Target: DUF4242 domain-containing protein, from bacteria: MPRYLIERTFPDGLNLPMNDIGATALGGIIMRNAEKGVTWVQSFVSPDKSKSFCIYDSPSPEAIRSTAQKNSLPVDKITEVRVLDPYFYR

Starting nanobody, numbered sequentially along its chain: QVQLQESGGGLVQPGGSLRLSCAASGSTDSILIMGWYRQVPGKERELVATIATTGVLIFADSARGRFTISRGNAKNTVYLQMNNLKPEDTAVYYCWSFILGGTFRETWGQGTQVTVSS

Predicted structure:
Amino acid sequence: MPRYLIERTFPDGLNLPMNDIGATALGGIIMRNAEKGVTWVQSFVSPDKSKSFCIYDSPSPEAIRSTAQKNSLPVDKITEVRVLDPYFYR
Amino acid sequence: QVQLQESGGGLVQPGGSLRLSCAASGSTDSILIMGWYRQVPGKERELVATIATTGVLIFADSARGRFTISRGNAKNTVYLQMNNLKPEDTAVYYCWSFILGGTFRETWGQGTQVTVSS
């Protein structure tokens, strides 16, 4: 499965609460992504919450854009990436 | 934008039942969770019950076992069935939704009064 890095900008900040409401909301997003074969791997968020860097496994960039549209999430850039793991160098 | 309209509040005796309804309109595809909060004057709003699009439920301890929450066939309507009501359940009940529209946001209804007294 190809892996992608997705960059997003949130002009008003990413307002995901760190509680049961936030966790429940993420479950909904995960379900919508699964409809297109898109699996959330990990995300990184800037300290001011204005940008995110999300790692997804997906069959194509189109599937990622489709799920982002369905989830009303911004997409600045999609870059196909490979894993570079320190284990591979030890 | 999402708008929420509550109905079903009123006066009821202790031990009685009420069913609250909330209808959402507007950009309803953006809704991730709908539910109910309540507020006693002079206190903060507190969660009562929520239902996510996934079907996951969250209940306050005070509501667990007495209240149920469900979604209507149209998906944009949520019901709170309140049974075995007690005077401490007297409050303004607000429909609430958690939505994703560019970022995460909350939307609130106007509130409906529930009064439980003998």

All structures and binding effects described here are predicted by computer, not measured in a laboratory.

## Candidate 1: CDR1 and CDR2

Problem: The binder's D29 hydrogen-bonds through its backbone to target R32, and its T54 rests against target M31. What does D29->W/T54->Y do to the starting design, the initial baseline?

Solution: The predicted effect is negative, so the baseline stays. The model cannot place this binder reliably. Two large aromatics may crowd the target helix, but neither can be blamed individually.

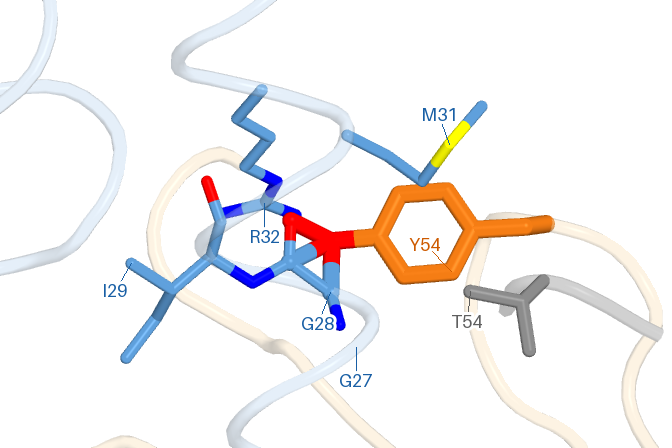
T54->Y near target G28, M31 and R32, with the old side chain gray, the new one orange and target residues blue. Here and below, any dashes link polar atoms that lie close in one sampled model; the discussion ignores those that don't recur across predictions.

## Candidate 2: a hydroxyl in CDR3

Problem: The binder's F98 lies against target P17, I21 and A25. How does F98->Y fare?

Solution: The modelled interaction gets weaker, and F98 is kept. Tyrosine preserves those contacts and adds a hydrogen bond to the backbone of target N15, but binder L100 loses target L73. The new bond may not repay the cost of fitting a hydroxyl into a largely nonpolar patch.

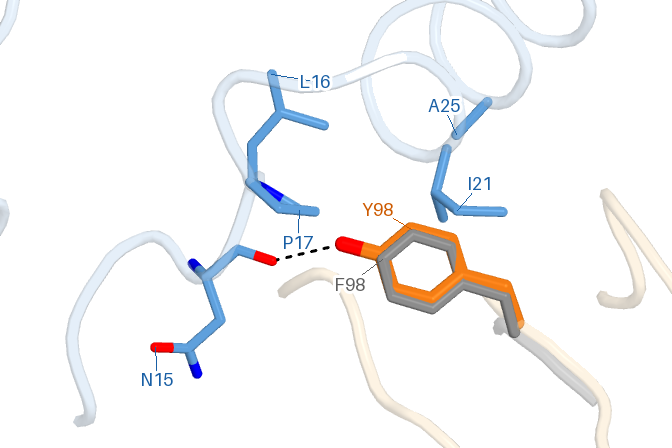
F98->Y with target N15, P17, I21 and A25.

## Candidate 3: proline in CDR2

Problem: The binder's A52 only grazes target T24. What follows from A52->P?

Solution: The replacement is predicted to diminish binding sharply and is dropped. No dependable arrangement of the complex emerges. Proline restricts the backbone and removes an amide hydrogen, so it may distort CDR2.

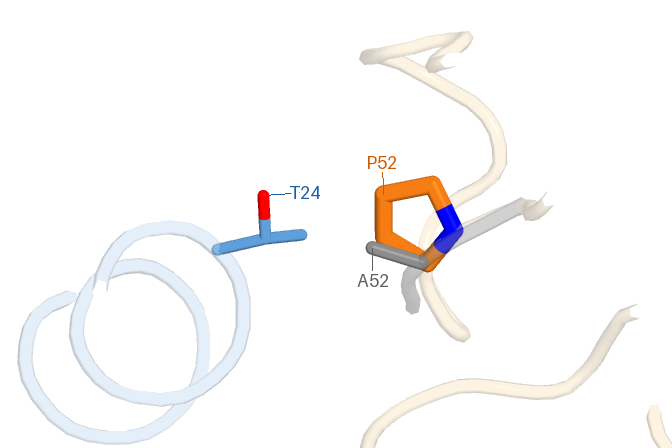
A52->P near target T24, with the variant laid onto the earlier design's pose.

## Candidate 4: alanine at 53

Problem: The binder's T53 makes faint contact with target G28. What is the effect of T53->A?

Solution: Predicted binding diminishes, leaving the baseline unchanged. Alanine just brushes target M31. It may fill the space beside the helix less well, though such light contacts explain little.

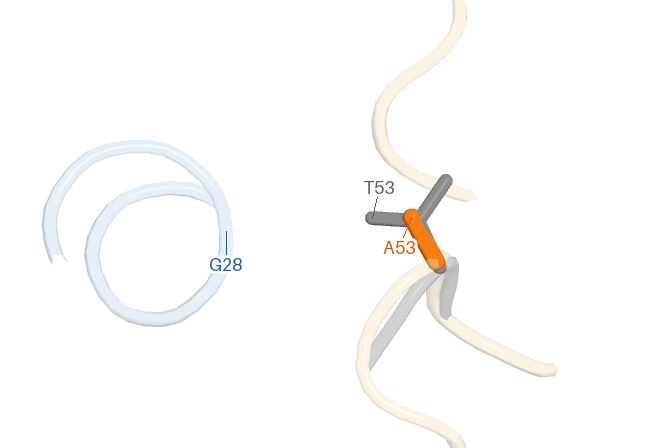
T53->A beside target G28.

## Candidate 5: two threonines

Problem: The binder's T53 skims target G28, while its T103 hydrogen-bonds to the backbone of target G13 and N15. How does T53->I/T103->N compare?

Solution: The pair is predicted to boost binding greatly and becomes the baseline. I53 packs against target G28, M31 and R32. N103 keeps both hydrogen bonds, and binder F104 gains a backbone hydrogen bond to target N15. Fuller nonpolar coverage of the helix and a better-seated CDR3 could both contribute, but this candidate cannot separate them.

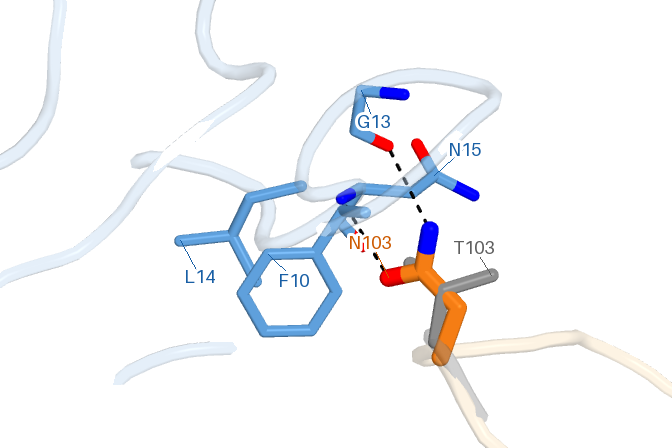
T103->N with target F10, G13, L14 and N15.

## Candidate 6: a ring at 102

Problem: The binder's G102 shares a backbone-to-backbone hydrogen bond with target S72. What happens with G102->F?

Solution: The modelled interaction gets weaker, so glycine stays. F102 retains the bond and adds packing against target P11 and P74. These contacts do not account for the loss.

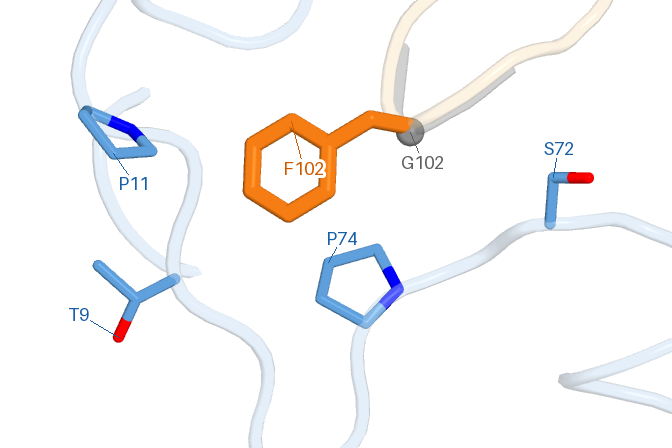
G102->F with target P11, S72 and P74.

## Candidate 7: threonine at 53

Problem: The binder's I53 covers target G28, M31 and R32. What does I53->T do with N103 still in place?

Solution: Its predicted effect is negative, and I53 is retained. Threonine only grazes target G28 and M31. This single reversal shows that isoleucine contributes in its own right, probably because its larger nonpolar side chain reaches over the exposed glycine toward the methionine and arginine.

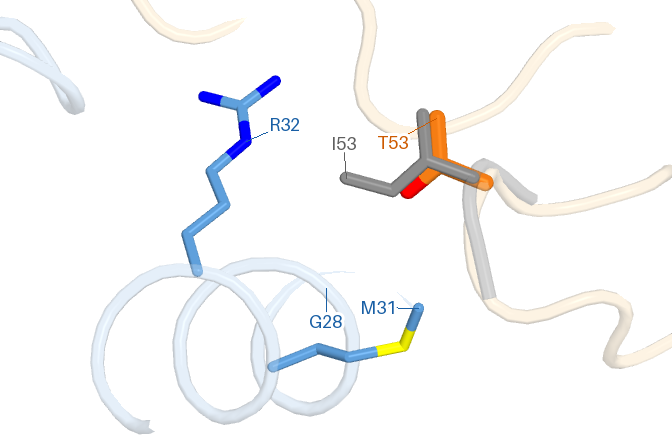
I53->T against target G28, M31 and R32.

## Candidate 8: leucine at 101

Problem: The binder's G101 has only marginal contact with target S72. How does G101->L fare?

Solution: The modelled interaction gets stronger, and L101 joins the baseline. Leucine merely brushes target N71 and S72, so direct packing hardly explains the gain. One possibility is that replacing a flexible glycine steadies the loop.

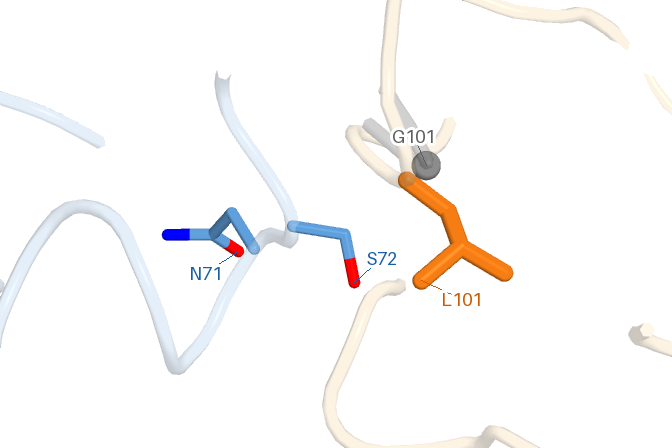
G101->L near target N71 and S72.

## Candidate 9: positions 52 and 101

Problem: The binder's A52 lightly touches target T24, and its L101 skims target N71 and S72. What comes of A52->F/L101->I?

Solution: The predicted effect is strongly negative, and neither replacement is kept. F52 packs against target I21 and T24, while I101 grazes target S72. In CDR1, binder I31 loses its backbone hydrogen bond to target R32, L32 loses target A25, and I33 loses target T24. The ring may wedge CDR1 away from the helix, although I101 could share the blame.

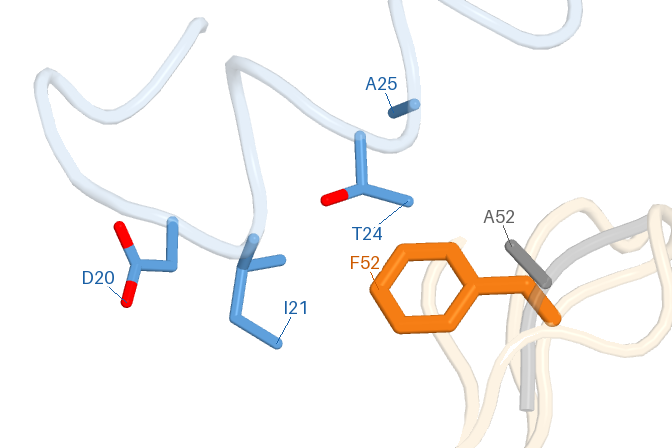
A52->F with target D20, I21, T24 and A25.

## Candidate 10: positions 33 and 103

Problem: The binder's I33 sits against target I21, T24 and A25, and its N103 bonds to the backbone of target G13 and N15. What does I33->H/N103->S do?

Solution: The modelled interaction gets much weaker, so the baseline holds. H33 still packs against target I21 and A25 and hydrogen-bonds to target T24, while binder I58 gains target I21. S103, however, only brushes target F10, G13 and N15. The lost hydrogen bonds, a polar ring on a nonpolar patch, or both may be responsible.

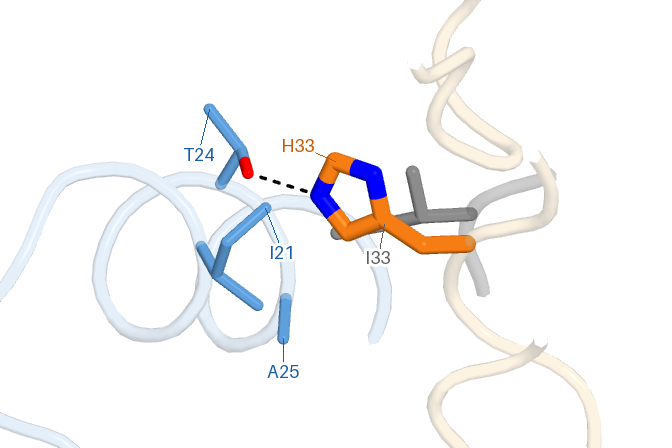
I33->H with target I21, T24 and A25.

## Candidate 11: neighbors in CDR3

Problem: Beside N103 and its bonds to target G13 and N15, binder F104 nestles among target L14, N15, L16 and I29 and makes a backbone hydrogen bond to N15. How does N103->Q/F104->H compare?

Solution: Predicted binding diminishes steeply, and the pair is discarded. Q103 only grazes target D12, and H104 has no stable contact. Binder I53, F98 and L100 lose target R32, P17 and N71, respectively. Binder S30 gains hydrogen bonds to target K70 and S72, and binder L32 meets target G28. This suggests the binder shifts once CDR3 loses its anchor.

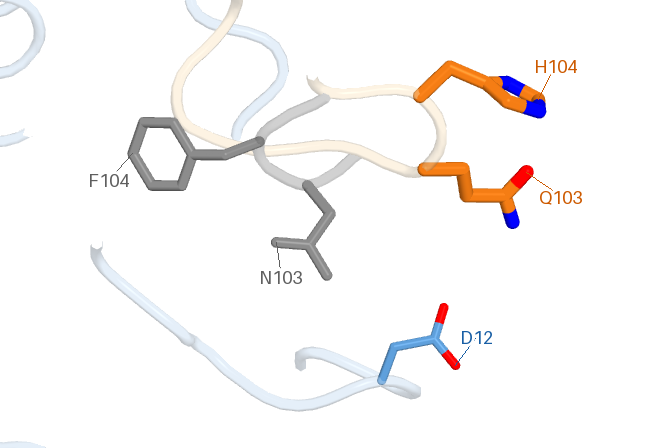
N103->Q/F104->H near target D12, with the old binder laid onto the new pose.

## Candidate 12: neighbors in CDR2

Problem: The binder's I53 contacts target G28, M31 and R32, and its T54 leans on target M31. What follows from I53->L/T54->S?

Solution: These replacements are predicted to diminish binding and are not adopted. L53 packs only against target R32, S54 scarcely reaches target M31, and binder I31 loses its backbone bond to target R32. Both original residues branch close to the backbone, a shape that may cover this helix better.

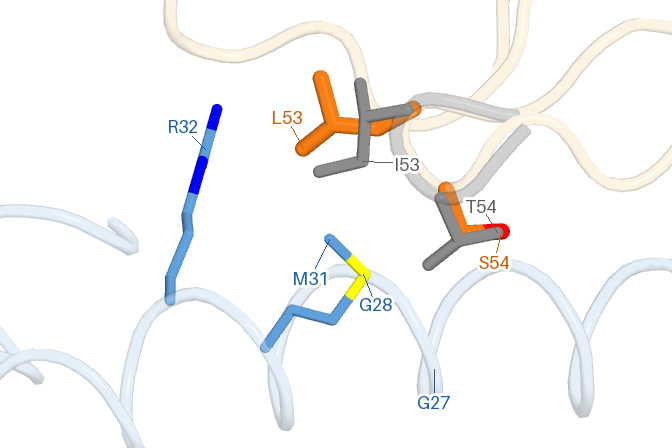
I53->L/T54->S with target G27, G28, M31 and R32.

## Candidate 13: positions 29 and 102

Problem: The binder's D29 bonds through its backbone to target R32, and in the current baseline G102 pairs with the backbone of target N71. What does D29->S/G102->F do?

Solution: The predicted effect is positive, and both replacements enter the baseline. S29 keeps the bond to target R32, which needs no particular side chain. F102 bonds to the backbone of target S72 and packs against that residue. Since G102->F alone was unfavorable in candidate 6, the gain may come from S29 or from having L101 next to the ring.

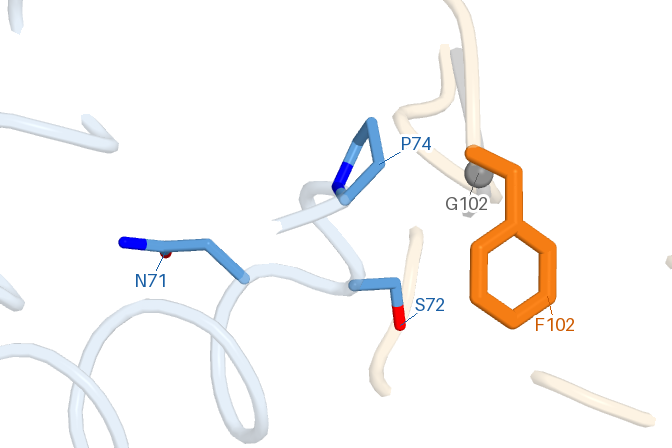
G102->F with target N71, S72 and P74.

## Candidate 14: positions 53 and 102

Problem: The binder's I53 spans target G28, M31 and R32, while its F102 both packs against and bonds to target S72. How does I53->T/F102->G fare?

Solution: The modelled interaction gets weaker, and the baseline stands. T53 only skims target G28. G102 keeps the backbone bond without the packing, and binder N103 gains contact with target F10. I53->T was already unfavorable alone, so the value of F102 remains unsettled.

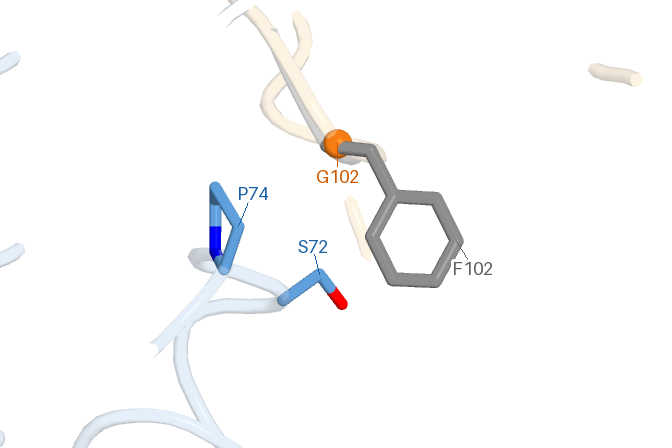
F102->G beside target S72 and P74.

## Candidate 15: positions 53 and 103

Problem: The binder's I53 lies on target G28, M31 and R32, and its N103 bonds to the backbone of target G13 and N15. What happens with I53->T/N103->T?

Solution: The pair is predicted to diminish binding greatly and is set aside. T53 just brushes target G28 and M31, while T103 still hydrogen-bonds to target G13 and N15. The drop exceeds that for I53->T alone on an earlier baseline, suggesting that asparagine matters too.

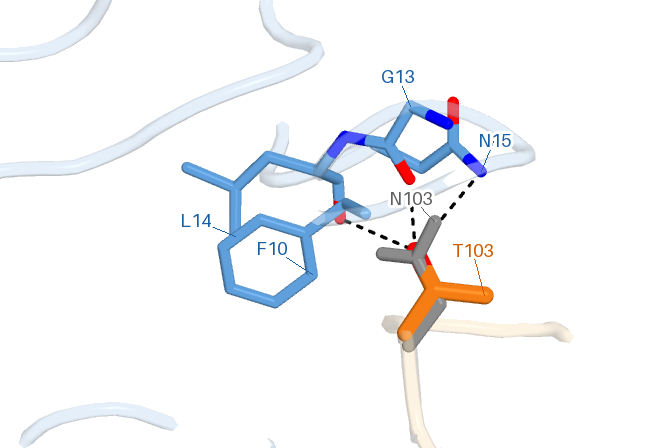
N103->T with target F10, G13, L14 and N15.

## Candidate 16: positions 28 and 103

Problem: The binder's T28 has no lasting target contact, whereas its N103 bonds to the backbone of target G13 and N15. What is the effect of T28->I/N103->T?

Solution: The predicted effect is negative, so neither carries forward. I28 also makes no steady contact. T103 hydrogen-bonds to target G13, L14 and N15, and the backbone bond from binder F104 moves from target N15 to L14. Asparagine may offer better bonding geometry, though an indirect effect of I28 is not excluded.

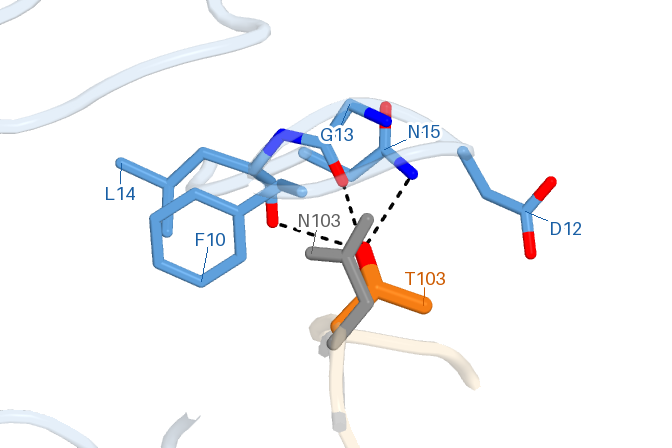
N103->T with target D12, G13, L14 and N15.

## Candidate 17: an amide at 54

Problem: The binder's T54 now rests against target G27 and M31. What does T54->N do?

Solution: Predicted binding is essentially unchanged, and T54 stays. N54 hydrogen-bonds to the backbone of target G27 and packs against target G28 and M31. The bond may simply offset the cost of taking the amide out of water.

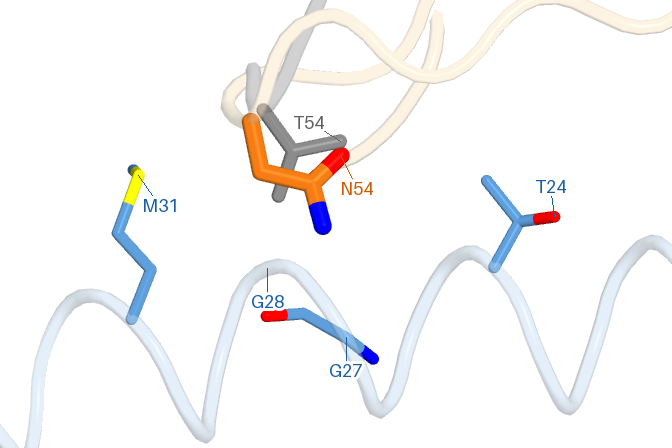
T54->N with target G27, G28 and M31.

## Candidate 18: tyrosine at 101

Problem: The binder's L101 makes only glancing contact with target S72. How does L101->Y compare?

Solution: The modelled interaction stays about the same, so leucine remains. Tyrosine likewise only grazes target S72. This fits the idea that the position influences the loop more than it grips the target.

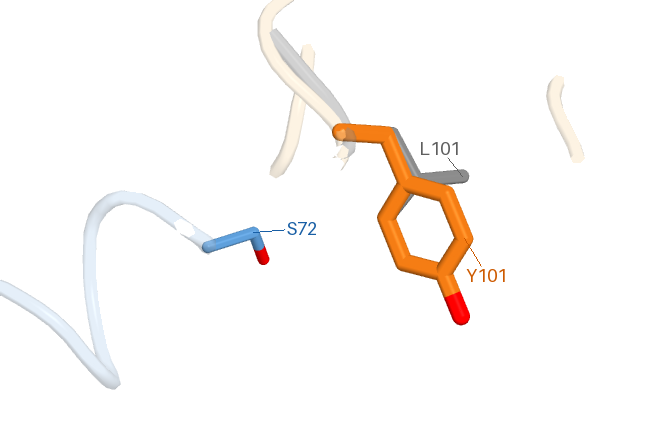
L101->Y near target S72.

## Candidate 19: positions 54 and 103

Problem: The binder's T54 touches target G27 and M31, and its N103 bonds to the backbone of target G13 and N15. What comes of T54->R/N103->L?

Solution: The predicted effect is severely negative, and the baseline is kept. The model finds no trustworthy placement for the binder. Leucine's side chain cannot form asparagine's hydrogen bonds, and arginine brings bulk and positive charge near target R32, so either could be the cause.

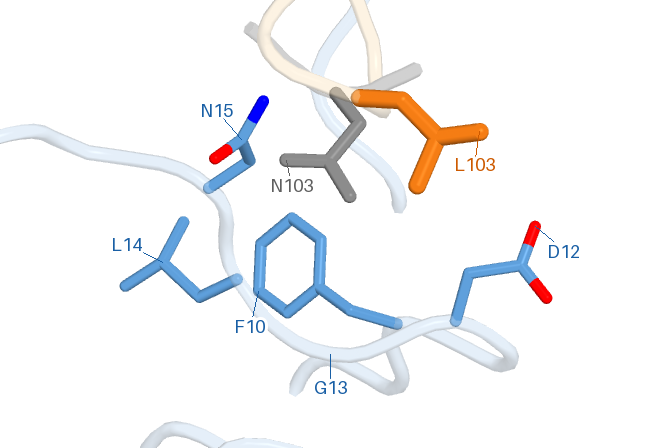
N103->L near target G13, L14 and N15, with the variant laid onto the earlier design's pose.

## What the target wants from a binder

The best design is candidate 13, carrying D29->S/T53->I/G101->L/G102->F/T103->N. It is predicted to bind much more strongly than the start, with a confidently modelled interface.

Final sequence: QVQLQESGGGLVQPGGSLRLSCAASGSTSSILIMGWYRQVPGKERELVATIAITGVLIFADSARGRFTISRGNAKNTVYLQMNNLKPEDTAVYYCWSFILLFNFRETWGQGTQVTVSS

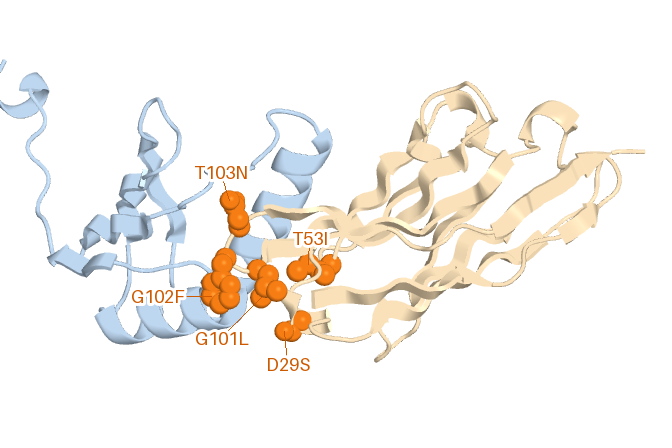
The final complex, with the target pale blue, the binder pale orange and side chains that differ from the start as orange spheres.

The predictions favor nonpolar coverage of the target's helical surface. Binder L32, I33, W96 and F98 together cover target I21, T24, A25 and I29, while binder L100 reaches target I29, N71 and L73. Binder position 53 favors isoleucine against target G28, M31 and R32, with threonine or asparagine at 54.

At the target loop from G13 to L16, the predictions favor binder N103 for hydrogen bonds to the backbone, beside the nonpolar ring of F104. Binder positions 29 and 102 supply backbone bonds to target R32 and S72, and the merit of phenylalanine at 102 may depend on the surrounding sequence. Leucine and tyrosine serve about equally at binder position 101.

The predictions disfavor proline at binder position 52, alanine or threonine at 53, and tyrosine at 98. Bulky residues at 52 or 54 and histidine at 33 or 104 also look risky, though they appear only in paired replacements. An added contact or hydrogen bond does not by itself mean stronger predicted binding, especially when existing packing is lost.